How does a binder hold a surface where greasy valine, proline and tryptophan side chains lie among positively charged arginines and loop backbone? This site on a gamma-glutamylcyclotransferase AIG2-like domain-containing protein from Oceanithermus poses that problem, and the binder is a nanobody. All structures and binding effects described here are computer predictions, not laboratory measurements.

Target: MEVAGVFAYGSLLPGERYHAVARRAGLLRRTPARLEGHRLYALPAGYPAAVPGAGAVEGELFEFRDLEAALRVLDRFEAADGLYRRVVVRVKTPAGVRRAWAYLAEAAAVARRGGVPWPSGRWRGRRA

Starting nanobody: EVQLVESGGGLVQPGGSLTLSCAASGFTVSSHLMAWYRQAPGKKRELVAAILPDGGTSYMDSVKGRFTISRDNAKNSVYLQMNSLRAEDTAVYYCARHGANPRGTVSWGQGTLVTVSS

Predicted complex (target, then binder):
Amino acid sequence: MEVAGVFAYGSLLPGERYHAVARRAGLLRRTPARLEGHRLYALPAGYPAAVPGAGAVEGELFEFRDLEAALRVLDRFEAADGLYRRVVVRVKTPAGVRRAWAYLAEAAAVARRGGVPWPSGRWRGRRA
Amino acid sequence: EVQLVESGGGLVQPGGSLTLSCAASGFTVSSHLMAWYRQAPGKKRELVAAILPDGGTSYMDSVKGRFTISRDNAKNSVYLQMNSLRAEDTAVYYCARHGANPRGTVSWGQGTLVTVSS
Repeated sequence: MEVAGVFAYGSLLPGERYHAVARRAGLLRRTPARLEGHRLYALPAGYPAAVPGAGAVEGELFEFRDLEAALRVLDRFEAADGLYRRVVVRVKTPAGVRRAWAYLAEAAAVARRGGVPWPSGRWRGRRA
Repeated sequence: EVQLVESGGGLVQPGGSLTLSCAASGFTVSSHLMAWYRQAPGKKRELVAAILPDGGTSYMDSVKGRFTISRDNAKNSVYLQMNSLRAEDTAVYYCARHGANPRGTVSWGQGTLVTVSS
């Protein structure tokens, strides 16, 4: 199964602070997606991190004109924090399961940053 | 000095309501991730609800739809409105401030007891 794109669950989502980074990376298509077997945390600094564990994280599968070029842009963007590692995951979409890259954190790193469980698993819409 | 003072706990029958208050001093509540936690006898302290500086909120599943976290920036206070209370909600409730620095950054209040009993 080929990697279809990137699973976005935080600041890259439409309406969030850094969505323009995804557009600059060549974003073509967005599909609602769910990452099972992961838990969402809110960092006190105001952004989320997903960690392996019981639960689910809601987001979108982003597909790009040129995935390799997009990953270079997104890797540079995410590297500034030092928190995230890019891993391949399986996400559920309305059309079935797809493989995607995701920028995830480790539980210990989230704990060191003072991360707070975000049980809804849903970052977008938190103010509604 | 950072202080968090909870109030509003008490004895209530199942199906009843309570409003918990957390009066803060030594910092501005709107600048921090604020949360309510609870600890029932013999259980670990668990997150109940959280509110971010940007106003975003989240709730544990068992309280979603029944509890509402809010804040009043003018009074520098955080609230937990608890409706449709159940026996399982019986616990000491704590207000917490989460700082961006993980080393010893969680500040806790003394707690307020909520007892839901017939």

Numbering runs sequentially along each chain, without an antibody scheme. Each round alters the template, the highest-ranked nanobody so far, and a substitution carries forward only if its variant ranks higher.

Round 1. What happens when alanine 50 goes to tryptophan and serine 58 to phenylalanine, both in the binding loop CDR2?

Prediction: The variant ranks far lower, with no reliable binding pose. Ala50 grazes target Val116 and Trp118, while Ser58 rests on Trp118 and hydrogen-bonds to the target's Ser120 backbone. The rings may be too bulky, and phenylalanine's side chain cannot hydrogen-bond.

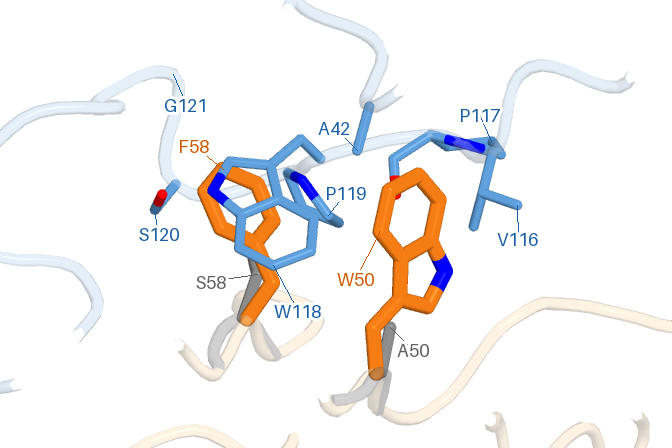
Alanine 50 to tryptophan and serine 58 to phenylalanine, overlaid on the earlier pose, with old side chains gray, new ones orange and target residues, including Val116, Trp118 and Ser120, blue. The close-ups each come from a single predicted structure, whose polar contacts are dashed; the text goes by what most predictions agree on, which may be fewer bonds.

Round 2. How does proline 53 to arginine in CDR2 fare alongside glycine 99 to threonine in CDR3?

Prediction: This pair ranks higher and enters the template. Pro53 has no lasting contact, whereas Arg53 brushes target Pro44 and Ala45; position 99 grazes Pro44 before and after. Such light contacts do not explain the gain.

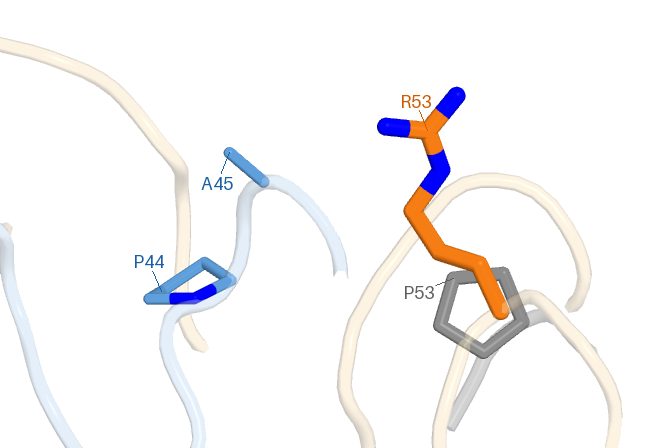
Proline 53 to arginine, beside target Pro44 and Ala45.

Round 3. What about leucine 33 to tyrosine in CDR1, with arginine 103 to asparagine in CDR3?

Prediction: It ranks far lower and cannot be placed confidently. Leu33 sits against target Pro44 and Val116, while Arg103 only skims target Arg112. Tyrosine may crowd that nonpolar patch, though either substitution could contribute.

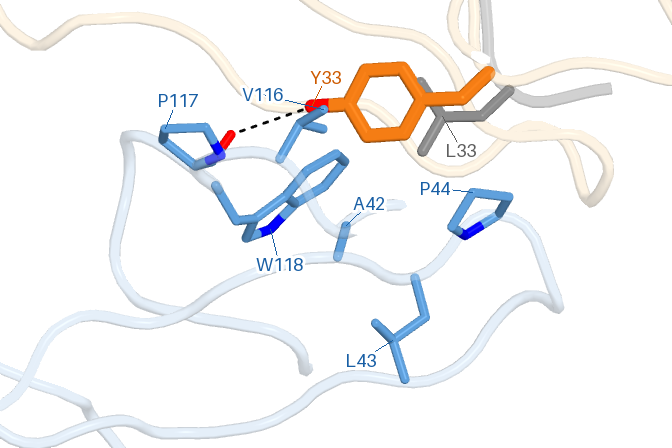
Leucine 33 to tyrosine, near target Pro44 and Val116.

Round 4. What follows from leucine 33 to phenylalanine, plus glycine 55 to arginine in CDR2?

Prediction: The design ranks far lower. Phe33 keeps leucine's contacts with target Pro44 and Val116 and adds Ala42, while position 55 stays at the fringe of target Arg126 and Arg127. The contacts leave the drop unexplained; ring bulk or repulsion between arginines is plausible.

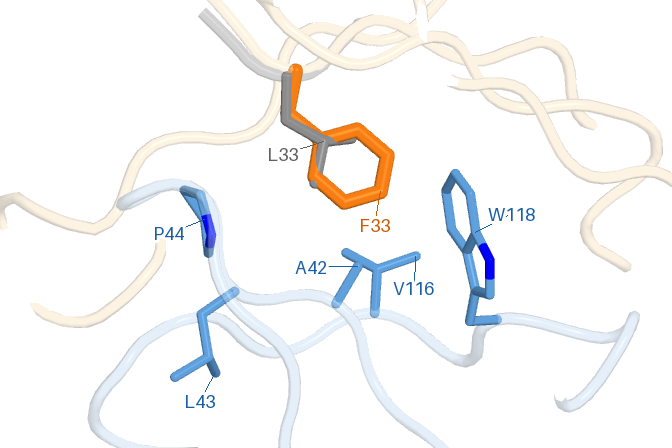
Leucine 33 to phenylalanine, with target Ala42, Pro44 and Val116.

Round 5. What does reversing a CDR3 charge, arginine 103 to glutamate, do?

Prediction: Glutamate ranks higher and is kept. Where Arg103 hardly reaches target Arg112, Glu103 lies against Arg112 and Arg113 and forms a salt bridge with the latter. Attraction probably replaces repulsion at this positive helix.

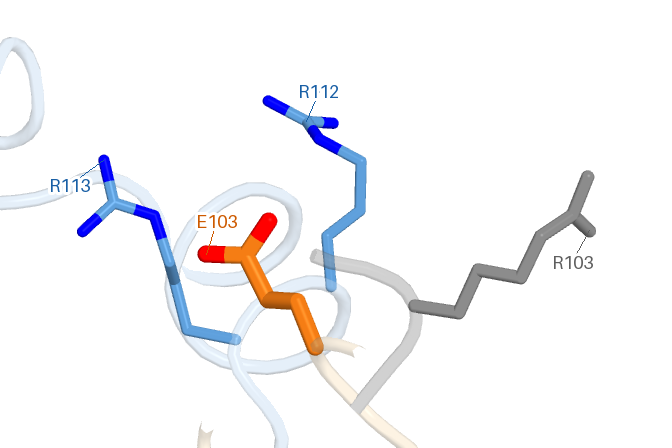
Arginine 103 to glutamate, with the old binder overlaid on the new pose, beside target Arg112 and Arg113.

Round 6. How does CDR2 respond to leucine 52 to arginine and aspartate 54 to tyrosine?

Prediction: The result ranks far lower, and its pose is uncertain. Leu52 nestles against target Trp118 and Trp123; Asp54 pairs with target Arg126 and leans on Arg127. The substitutions likely spoil both nonpolar packing and charge pairing.

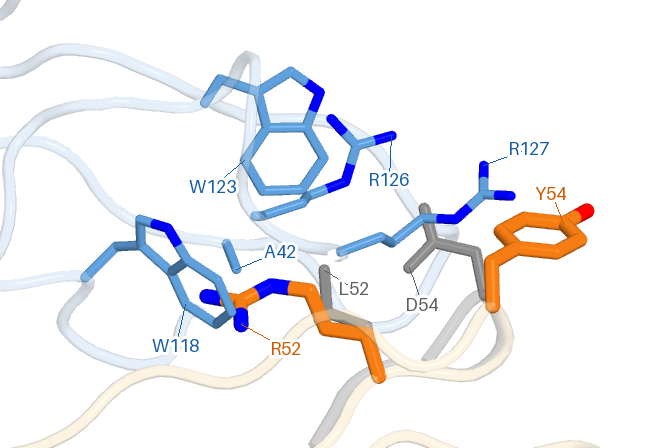
Leucine 52 to arginine and aspartate 54 to tyrosine, overlaid on the earlier pose near target Trp118, Trp123, Arg126 and Arg127.

Round 7. Where does leucine 33 to lysine rank?

Prediction: Far lower, without a dependable pose. In the template, Leu33 covers target Ala42, Pro44 and Val116. Lysine would presumably bury a charge there with no partner.

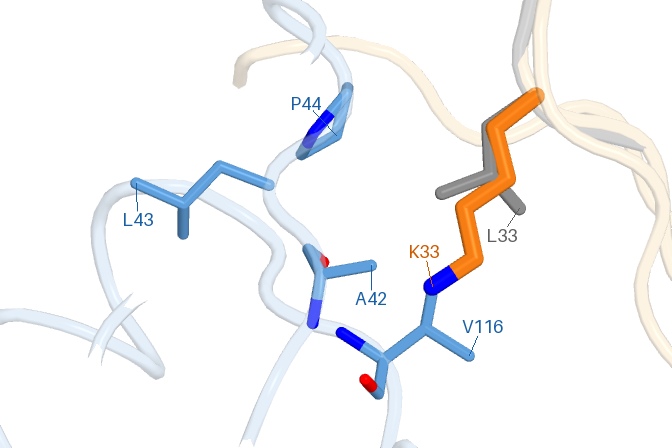
Leucine 33 to lysine, overlaid on the earlier pose near target Ala42, Pro44 and Val116.

Round 8. What comes of glycine 104 to aspartate in CDR3?

Prediction: It ranks about level, so the template stays. Gly104 skims target Arg112, Arg113 and Gly114; Asp104 finds no steady partner. Binder His98 and Thr105 gain contacts with Gly114, perhaps offsetting packing lost by binder Ala100 and Glu103.

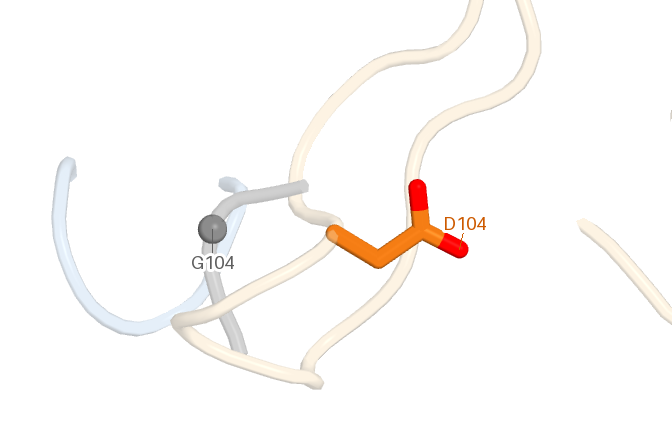
Glycine 104 to aspartate, with the old binder overlaid on the new pose and no target residue near enough to draw.

Round 9. What if aspartate 54 goes to serine and glycine 56 to asparagine in CDR2?

Prediction: Together they rank far lower. Asn56 settles against target Trp118, which glycine only brushes, but Ser54 loses the salt bridge to target Arg126 and the packing against Arg127. Binder Thr57 also loses its backbone hydrogen bond to Arg126. The losses seem to outweigh the gain.

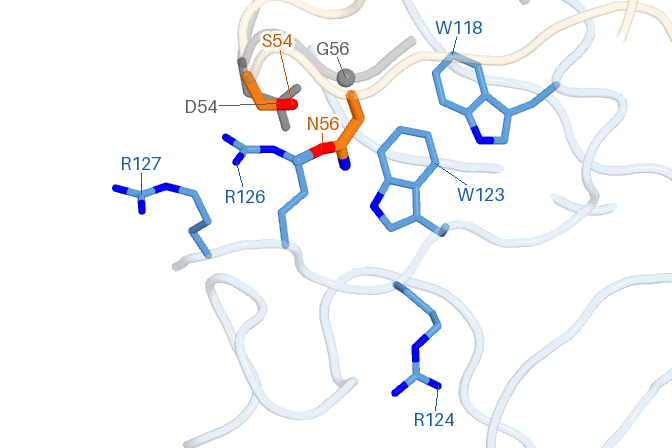
Aspartate 54 to serine and glycine 56 to asparagine, with target Trp118, Arg126 and Arg127.

Round 10. How does alanine 50 to aspartate compare?

Prediction: Aspartate ranks far lower, and no convincing pose emerges. Ala50 lightly touches target Val116 and Trp118, a nonpolar setting where stripping water from a carboxylate is probably costly.

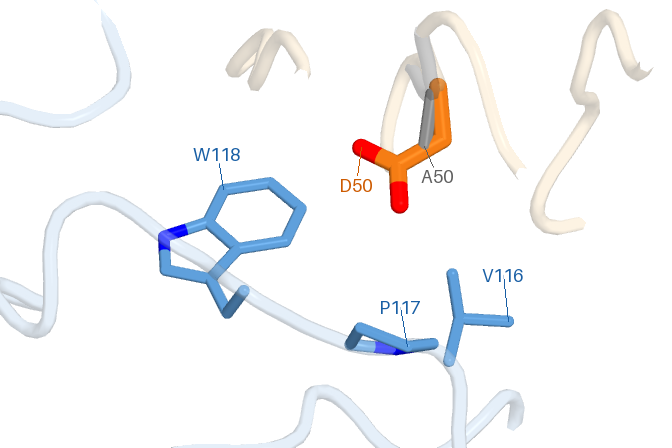
Alanine 50 to aspartate, overlaid on the earlier pose by target Val116, Pro117 and Trp118.

Round 11. What is the effect of serine 58 to arginine?

Prediction: This variant ranks far lower and lacks a trustworthy pose. Ser58 fits against target Trp118; arginine may be too long there, and it brings positive charge toward an arginine-rich loop.

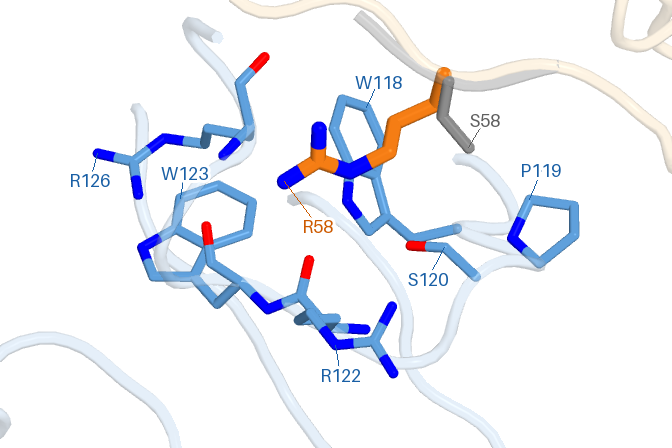
Serine 58 to arginine, overlaid on the earlier pose near target Trp118, Ser120, Arg122 and Arg126.

Round 12. What does aspartate 54 to serine do alone?

Prediction: It ranks far lower. The salt bridge to target Arg126 disappears, and packing against Arg127 fades to a graze, although binder His98 gains a hydrogen bond to target Gly114. Losing the acid could thus account for round 9.

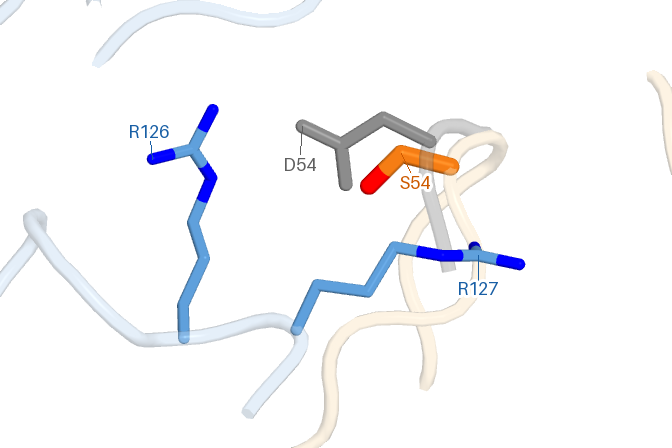
Aspartate 54 to serine, beside target Arg126 and Arg127.

Round 13. How does serine 58 to asparagine fare?

Prediction: Asparagine ranks higher and joins the template. It retains the contact with target Trp118 and makes hydrogen bonds to Ser120, including its backbone, that serine lacks in the preceding template. The amide's reach probably suits this polar spot. Elsewhere, binder Ala50 closes on target Val116, His98 bonds to target Gly114, and Ala100 leaves target Pro44 and Ala45 for Arg113, against which binder Glu103 stops packing.

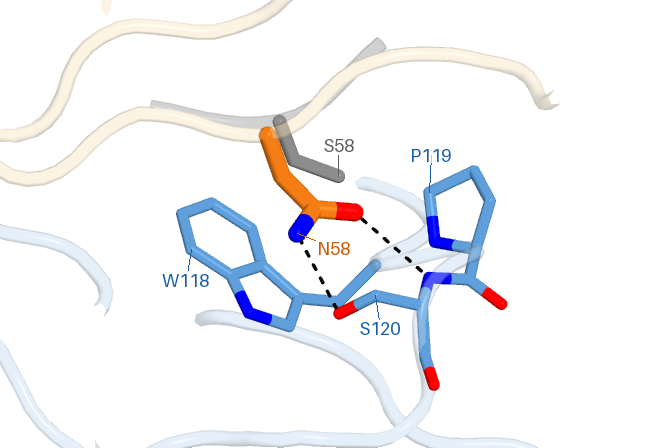
Serine 58 to asparagine, with target Trp118, Pro119 and Ser120.

Round 14. What happens with arginine 53 to proline, its starting residue?

Prediction: Proline ranks lower. The faint contact with target Pro44 vanishes, as do the new contacts of binder Ala50, His98 and Ala100, while Leu33 and Gly104 gain others. Arg53 therefore appears to help in itself, possibly through loop shape.

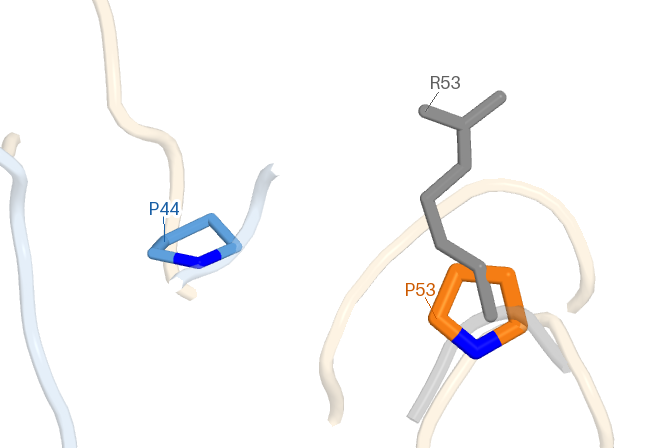
Arginine 53 to proline, near target Pro44.

Round 15. And threonine 105 to serine, in CDR3?

Prediction: The ranking is essentially unchanged, and threonine stays. Thr105 rests on target Gly114, whereas serine, a methyl group smaller, has no persistent contact. That packing seems dispensable.

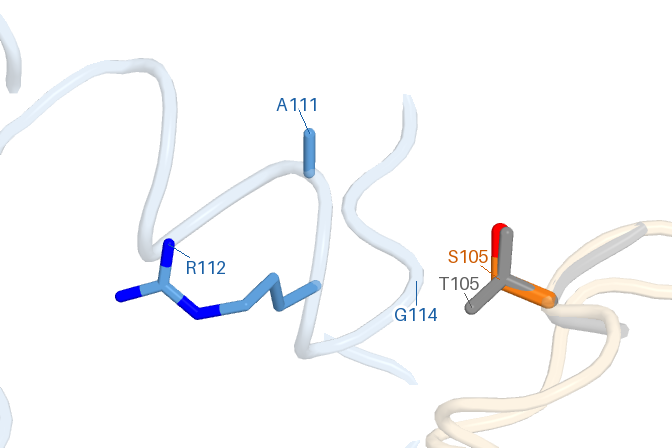
Threonine 105 to serine, with target Ala111, Arg112 and Gly114.

Round 16. With Asn58 in the template, how does aspartate 54 to serine rank?

Prediction: Lower, though less sharply than before. Salt bridges to target Arg126 and Arg127 are lost, leaving Ser54 without a steady partner. Binder Arg53 gains hydrogen bonds to the target backbone at Pro44 and Ala45; these, or Asn58, may cushion the loss.

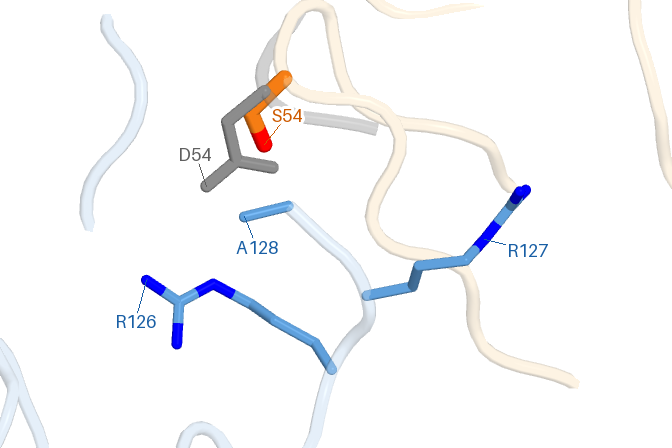
Aspartate 54 to serine, near target Arg126, Arg127 and Ala128.

Round 17. What results from threonine 99 to alanine in CDR3?

Prediction: Alanine ranks far lower. Thr99 brushes target Pro44, Arg113 and Gly114, and Ala99 only Pro44. Binder Ala50, Ala100 and Thr105 lose their packing, although Arg53 and His98 gain contacts. Threonine's branched side chain may help position the loop.

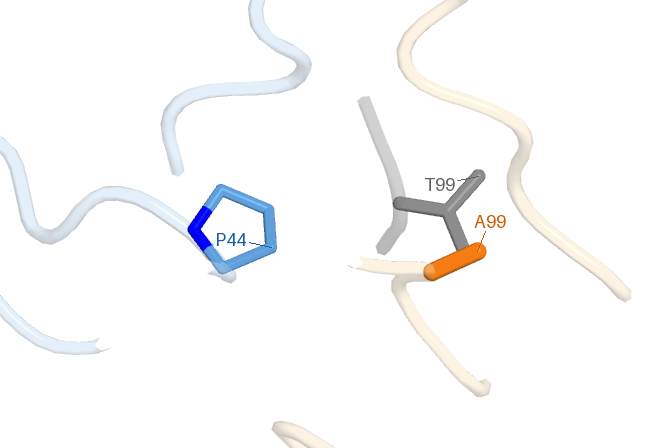
Threonine 99 to alanine, beside target Pro44.

The best design overall is the round 13 template, carrying Arg53, Asn58, Thr99 and Glu103. It ranks far higher than the start, with a confidently predicted interface.

Final nanobody: EVQLVESGGGLVQPGGSLTLSCAASGFTVSSHLMAWYRQAPGKKRELVAAILRDGGTNYMDSVKGRFTISRDNAKNSVYLQMNSLRAEDTAVYYCARHTANPEGTVSWGQGTLVTVSS

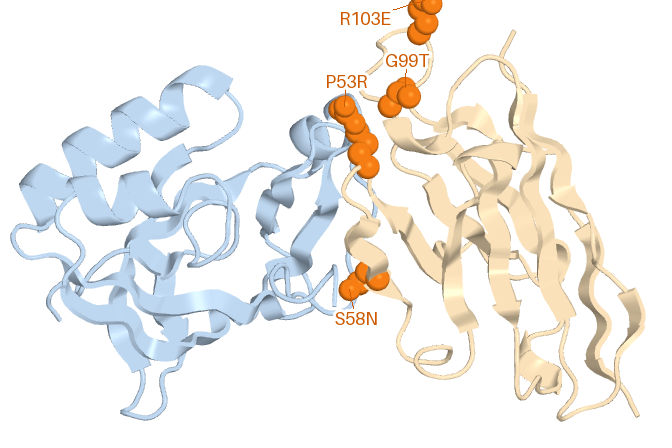
The final complex, with the target pale blue, the binder pale orange and side chains that differ from the start as orange spheres.

The predictions favor a compact nonpolar centre on the binder: Leu33 against target Leu43, Pro44 and Val116, framework Leu47 against Val116, Pro117 and Pro119, Ala50 against Val116, and Leu52 against Trp118 and Trp123. Around it they favor matched polar groups, with Asp54 pairing with target Arg126 and Arg127, Asn58 bonding to target Ser120, and Thr57 and His98 bonding to the target backbone at Arg126 and Gly114. They also prefer arginine at binder position 53, threonine at 99 and glutamate at 103, although none makes a firm contact in the final model.

The rankings argue against charge at binder positions 33 and 50, arginine at 58, proline at 53, alanine at 99 and removal of the acid at 54. Aromatic rings at 33, 50 and 58 also look unfavorable, though that evidence comes only from paired substitutions.